Q: The target is a polyketide cyclase from Pseudomonadota: MGNMNLKIQRDFDFPIARVWDVLGDFGNIGWGAPGIQVDQIGTGPGMTRRLHMPGMEPIDEVLEAIDHSARRFSYTIPRGMPMPITNYRAEVELESLGDDRCRVHWGAVGDATGDFTGEQAAEILNGAYAQMLDALNAHLSQG

The starting nanobody, numbered sequentially along its chain, is: QVQLQESGGGLVQAGGSLRLSCAASGNINLSYDTGWYRQAPGKEREFVAAIYHKDLTEYADSVKGRFTISRDNAKNTVYLQMNSLKPEDTAVYYCASFVFLYWGQGTQVTVSS

This is the structural model for those sequences.
Amino acid sequence: MGNMNLKIQRDFDFPIARVWDVLGDFGNIGWGAPGIQVDQIGTGPGMTRRLHMPGMEPIDEVLEAIDHSARRFSYTIPRGMPMPITNYRAEVELESLGDDRCRVHWGAVGDATGDFTGEQAAEILNGAYAQMLDALNAHLSQG
Amino acid sequence: QVQLQESGGGLVQAGGSLRLSCAASGNINLSYDTGWYRQAPGKEREFVAAIYHKDLTEYADSVKGRFTISRDNAKNTVYLQMNSLKPEDTAVYYCASFVFLYWGQGTQVTVSS
């Protein structure tokens, strides 16, 4: 069992407020999961976004904390984690790069499972994060 | 419309081979995490194989040594080479993006004894 630690960042050519309107609305993940039924259970810290997988148990993502003034939130995945990682906890924080640009910081910790090292699990997670940030950019570019 | 499309299924005798393909349309990039799942009648969909970022791979114990997952990033396509097929491999095979959230319609694989 190896510790997994990942920190990535990506710059967006959109105002920080626009990006936060999307990311800070934790229960609305349709921009990254357009073909999946998502249930919001609760509101604010402790709320769950439940992603229903065809023929499988759902993925539960739970909001741990959110600070709208700092444009930061953290979350966990206690059920249905689709990657070889347990004890997953992640944090997202936005940084302004001026009026029309911002930076998304996305980091996570957890424990690698199966035959993977922590570094390999981080590479797997990096692939998942890259895909989600591509979807975010596509969503923002449409509106 | 974002979609994944599987192909390459069919009827094959035990011991035979098939190669499944998964092609993406729209903005899906299969160079990230992509996997194969299968579902037999009356059963839950189960993991078969995955190819992750940096070409890390993972296989279900039941297919190790017989199945090989690979991809061609230039064609945005992921493959599942299935050798030494057994009747218990009979199922509908689905490709999926692993973060979620894009699933194909499936391709039937039937292995006769």

All structures and binding outcomes here are predictions, with no measured affinities behind them.

The first trial makes H53F in CDR2 and Y102P in CDR3. H53 lies against target E123 and G127, and Y102 against target P34. What happens?

A: The variant is expected to be a weaker binder, so the start remains the running best. F53 trades E123 for N126. P102 keeps P34, but neighbouring L101 loses target L51 and M53, perhaps because proline constrains the loop.

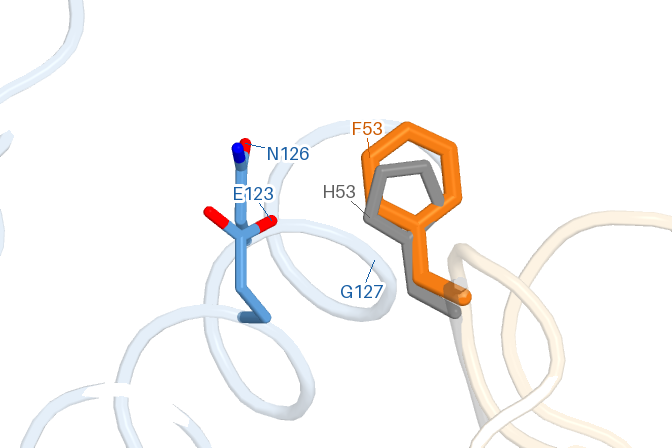
H53F beside target E123, N126 and G127, with the old side chain gray, the new one orange and target residues blue. Here and below, any dashes link polar atoms that lie close in one sampled model; only those that persist from model to model count as bonds in the text.

Q: What about Y32P with L101P? Y32, in CDR1, covers target G127, A130 and Q131 and hydrogen-bonds to D134. L101 nestles among target A33, I36, L51 and M53.

A: Weaker binding is expected, and neither is kept. P32 loses A130 and the hydrogen bond, while P101 meets I36, M53 and I59. Framework R45 also loses its backbone bond to target G55, suggesting that the prolines disturb more than their own sites.

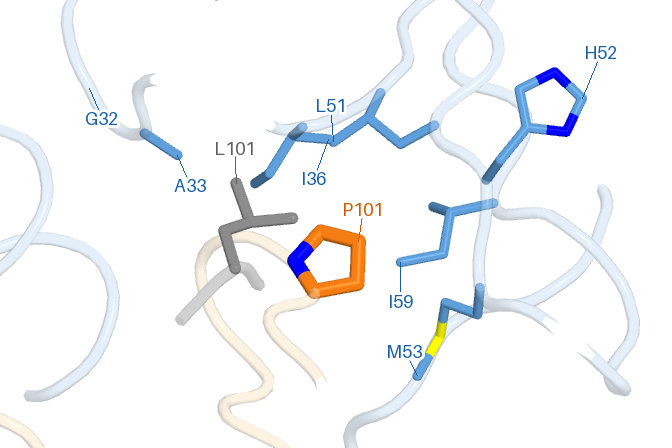
L101P near target I36, L51, M53 and I59.

Q: And Y32Q, F98Y, L101A and Y102S? Y32, L101 and Y102 have their starting contacts, and F98 grazes target P82.

A: This should be a much weaker binder. Y98 gains target M53, M56 and I59, but Q32 keeps only G127, A101 only A33 and I36, and S102 nothing steady. Shrinking several side chains probably sacrifices too much nonpolar contact.

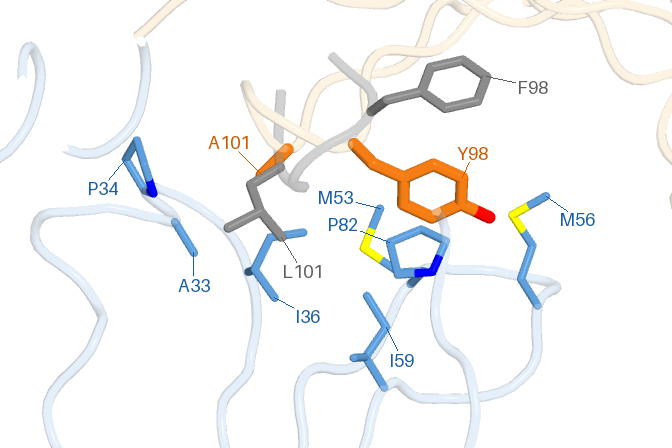
L101A and F98Y with target A33, I36, M53, M56 and P82.

Q: Next come T57I and F100L. T57 brushes target F116, and F100 brushes target G32 and M53.

A: The pair is expected to make a stronger binder and becomes the running best. I57 stays marginal, while L100 settles against target G32 and Q131. Leucine may fit there more easily than a rigid ring, though either substitution could be responsible.

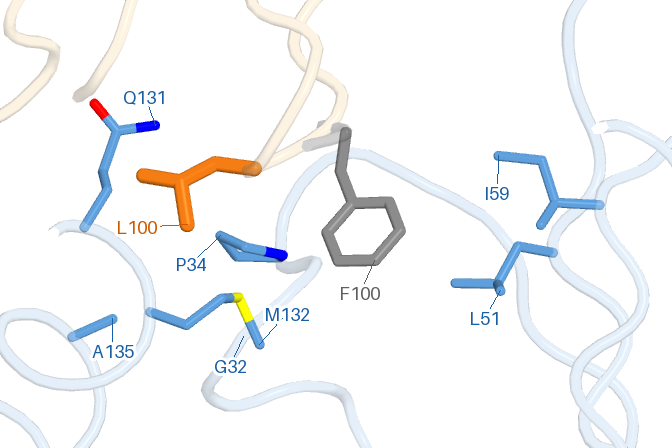
F100L near target G32, Q131 and M132.

Q: How do Y52R and L101T fare? In the running best, Y52 rests on target P84, F116 and I124, and L101 on target I36, L51, M53 and I59.

A: The prediction is a far weaker binder, with no reliable placement on the target. Both sites are hydrophobic, so a charge at one and a small polar group at the other could each be costly.

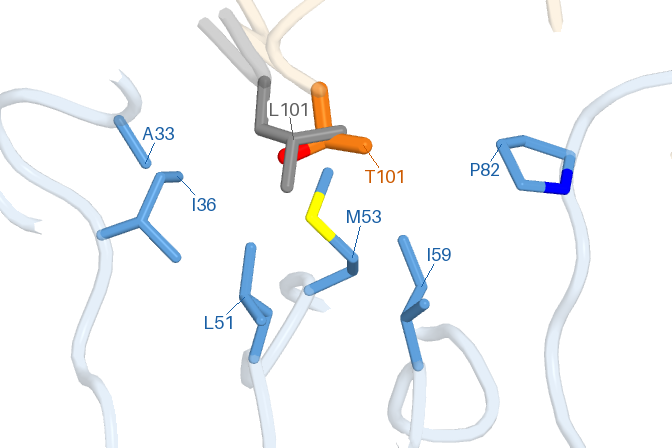
L101T among target I36, L51, M53 and I59.

Q: What if the same residues, on the same hydrophobic patches, become Y52L and L101E?

A: Again a much weaker binder is expected, and its position is uncertain. Leucine may not replace the broad face of tyrosine, and glutamate would bring a charge into nonpolar surroundings.

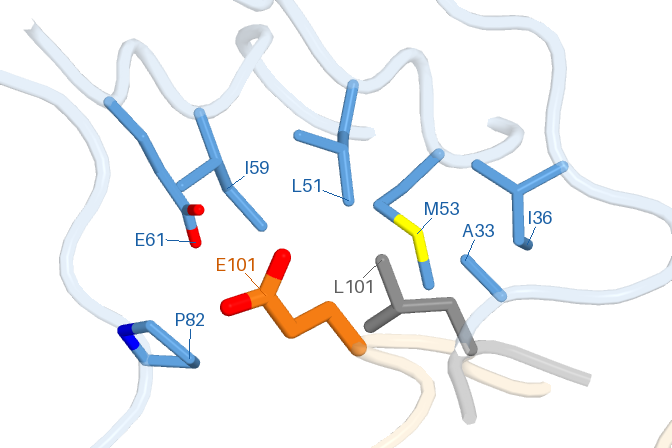
L101E near target I36, L51, M53 and E61.

Q: And Y52V with L56D? L56 sits near Y52, touching target F116, Q120 and I124.

A: Predicted binding is far weaker, with no dependable arrangement of the complex. L101 is intact here, which suggests that the CDR2 patch matters in itself. Valine is probably too short for it, or aspartate too polar.

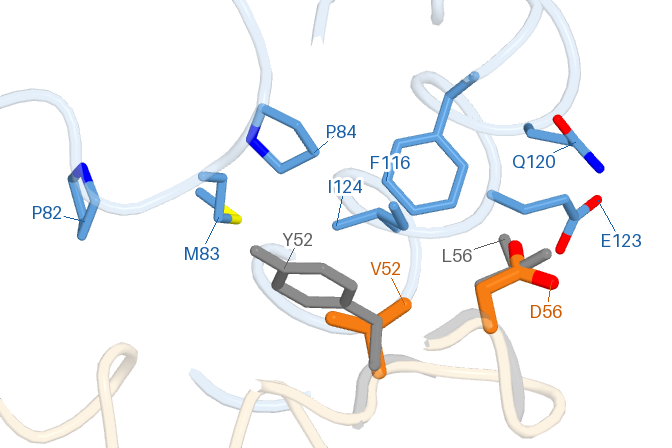
Y52V and L56D laid onto the earlier design's pose, near target P84, F116, Q120 and I124.

Q: What do K54G and V99F do? K54 touches target E123, and V99 fits against target A128, Q131 and M132.

A: They are expected to give a weaker binder. The nanobody shifts: F99 meets P82, M83 and A128, G54 hardly reaches E123, and Y52 loses target P84. The ring may be too bulky for valine's place against the helix.

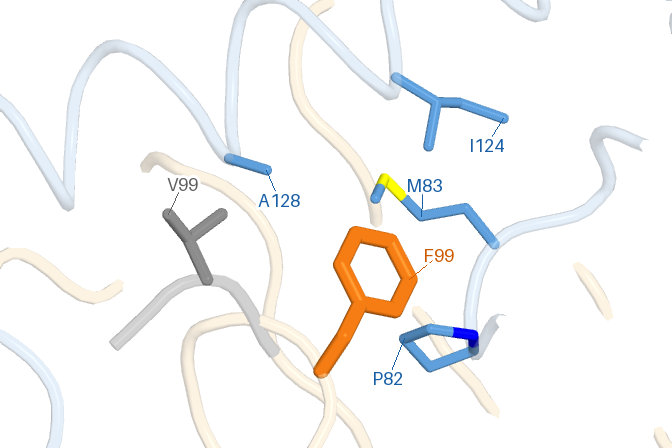
V99F near target P82, M83 and A128, with the old binder laid onto the new pose.

Q: Then Y32L and L100H? Y32 covers target G127, A130 and Q131, and L100 touches target G32 and Q131.

A: A much weaker binder is predicted. Both new residues keep only Q131, and V99 loses target M132. Leucine probably covers the helix less well than a flat ring, and the more polar histidine may fit poorly at 100.

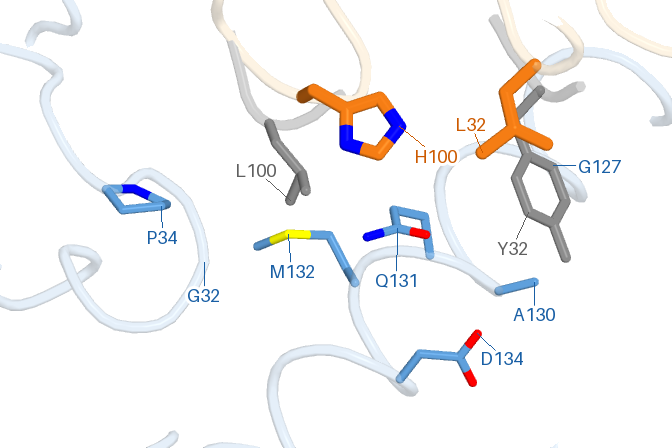
L100H and Y32L with target G32, G127, A130 and Q131.

Q: What about D33I and Y52I? D33 skims target M83, I124 and A128, while Y52 spans target P84, F116 and I124.

A: This variant is expected to bind far more weakly. In a shifted pose, I33 contacts I124 and A128, but I52 retains only I124. Added contact at 33 apparently cannot make up for the missing tyrosine, although the two effects are not separated.

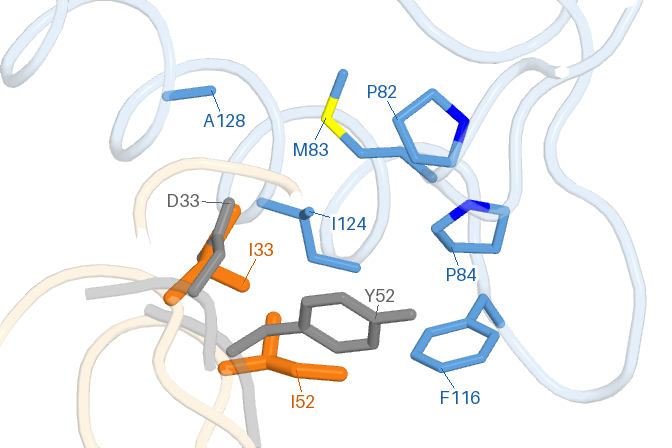
Y52I and D33I near target P84, F116, I124 and A128.

Q: Suppose Y32F is paired with L101T. Y32 lies along target G127, A130 and Q131, and L101 among target I36, L51, M53 and I59.

A: Expected binding is about the same, so the running best stands. F32 keeps G127 and Q131, suggesting that the ring matters more than the hydroxyl. T101 keeps only I36, yet is tolerated, which points to Y52R as the main problem in the earlier trial with L101T.

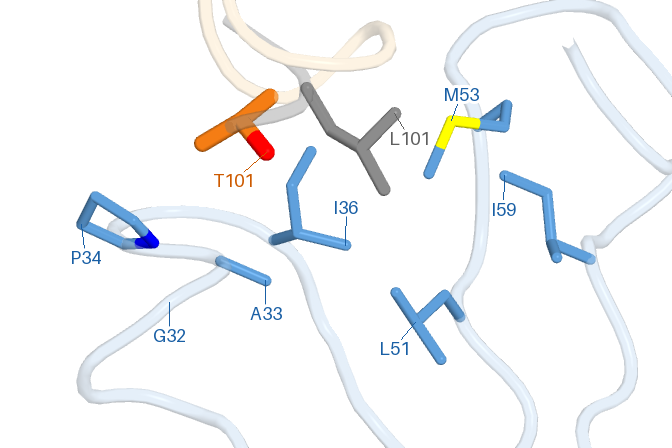
L101T with target A33, I36, L51 and M53.

Q: How about N29S, D33N, H53Y and V99T? N29 grazes target Q131, and D33 target M83, I124 and A128. H53 touches target G127, and V99 target A128, Q131 and M132.

A: Together they are expected to make a stronger binder, and all four enter the running best. S29 forms a backbone hydrogen bond to Q131, N33 bonds to the backbone of I124, and Y53 adds N126. T99 keeps valine's contacts and also bonds to Q131. Small neutral polar groups seem to suit this helix, though no single substitution can take the credit.

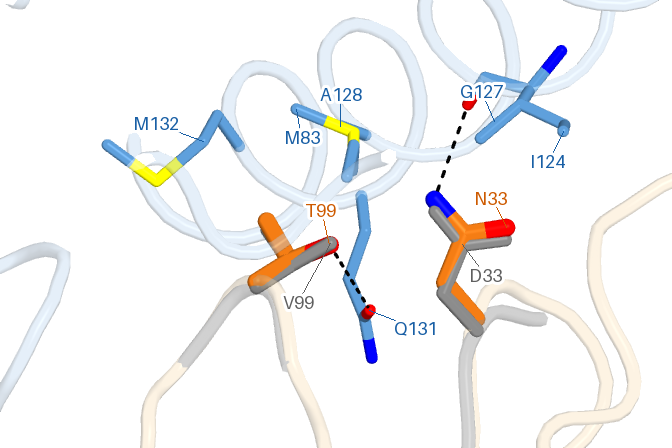
V99T and D33N beside target I124, A128, Q131 and M132.

Q: And N33S with S97I? N33 has that bond to target I124, and S97 only brushes target Q131.

A: The predicted strength changes little, and neither is adopted. S33 loses the bond, I97 remains peripheral, and Y32 loses a bond to target D134. Those hydrogen bonds may be individually dispensable.

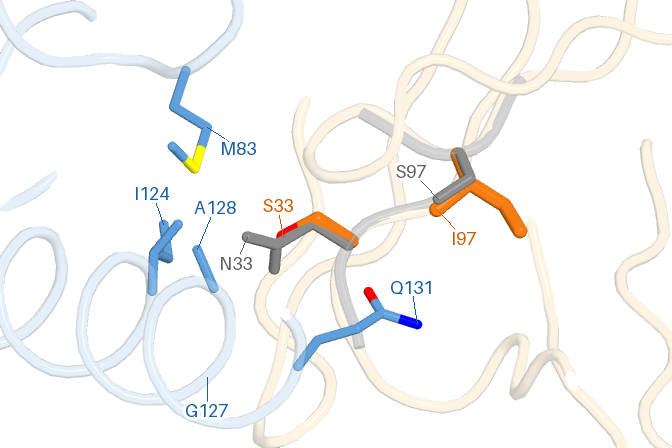
N33S and S97I near target M83, I124 and Q131.

Q: What comes of L56S, I57V, S97V and L100Y? L56 touches target Q120 and I124, and L100 target G32 and Q131. I57 grazes target F116, and S97 target Q131.

A: The result is expected to be a far weaker binder. S56 and V57 have no lasting contact, and V97 meets Q131. Y100 reaches target I29, A33, L51 and M132 and hydrogen-bonds to E61, but Y52 loses target P84. Accommodating the large ring while shortening residue 56 plausibly loosens CDR2.

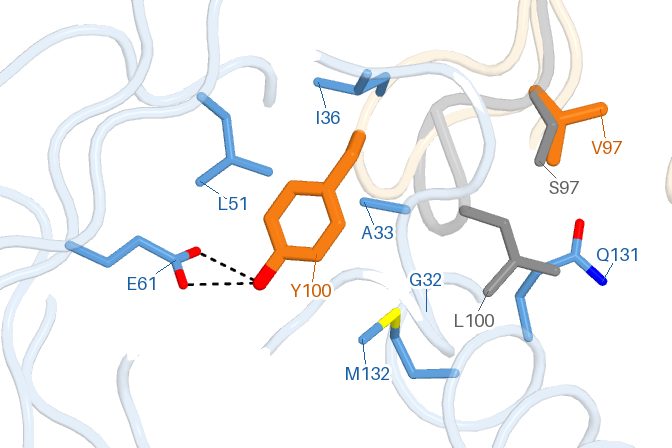
L100Y and S97V near target L51, E61, Q131 and M132, with the old binder laid onto the new pose.

Q: What about T34V and F98L? T34 has no regular target contact, and F98 just reaches target P82.

A: A stronger binder is expected, and this becomes the running best. V34 still sits away from the target, L98 still grazes P82, and Y53 loses target N126. The contacts do not explain the gain.

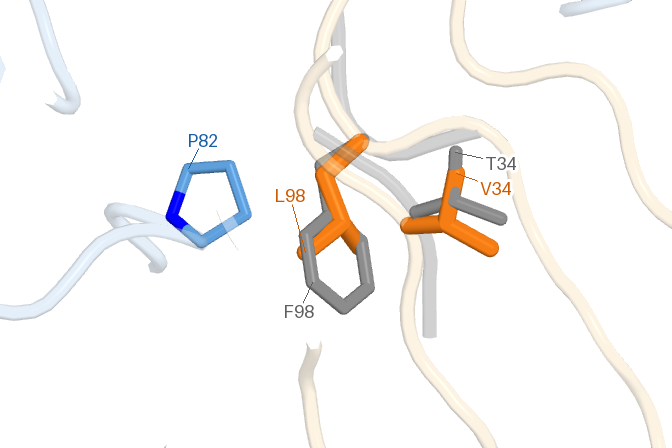
F98L and T34V, with target P82.

Q: And Y32D with L100V? Y32 now touches target G127 and Q131, and L100 target Q131.

A: They are expected to yield a weaker binder and are dropped. The contact partners are unchanged, so the reason is unclear. The shorter side chains may cover less surface, and aspartate may be repelled by target D134.

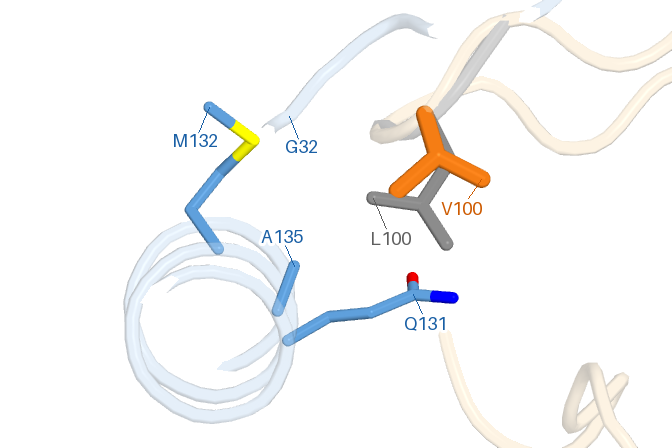
L100V near target G32, Q131 and M132.

Q: Which design is best overall?

A: The one carrying N29S, D33N, T34V, H53Y, T57I, F98L, V99T and F100L. It is expected to be a much stronger binder than the start, with a confidently predicted interface. Its sequence is: QVQLQESGGGLVQAGGSLRLSCAASGNISLSYNVGWYRQAPGKEREFVAAIYYKDLIEYADSVKGRFTISRDNAKNTVYLQMNSLKPEDTAVYYCASLTLLYWGQGTQVTVSS

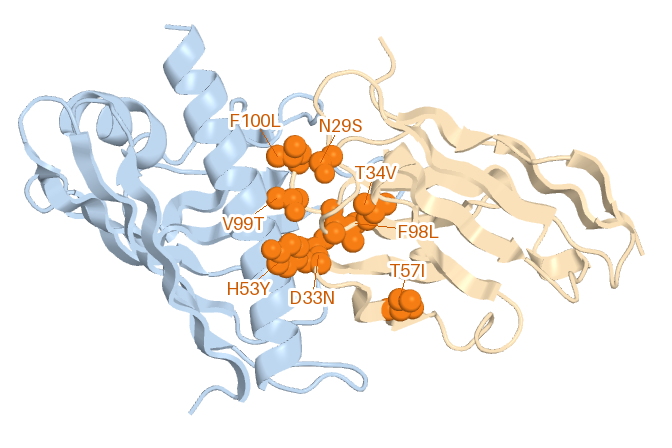
The final complex, with the target pale blue, the binder pale orange and side chains that differ from the start as orange spheres.

Q: What does this target want from a binder?

A: The predictions favor hydrophobic cover on two patches, with neutral hydrogen bonding along the helix between them.

On target P84, F116 and I124, they favor binder Y52 with L56 alongside. Every variant replacing either is predicted to bind much more weakly, though none changes them alone. On target I36, L51, M53 and I59, the best design keeps L101, although threonine is tolerated in one pairing. Framework Y37, R45 and W103, never varied, hold the adjoining target loop from M53 to M56.

Along the target helix from I124 to M132, the predictions favor an aromatic ring at binder position 32, a compact threonine at 99 and leucine at 100, with S29, N33 and Y53 in support.

They disfavor, always in combination with other changes, prolines at the binder's contact sites, charges on the hydrophobic patches, nonaromatic residues at 32 and 52, and rings at 99 or 100. New contacts at one site seem of little use when they come with a looser grip elsewhere.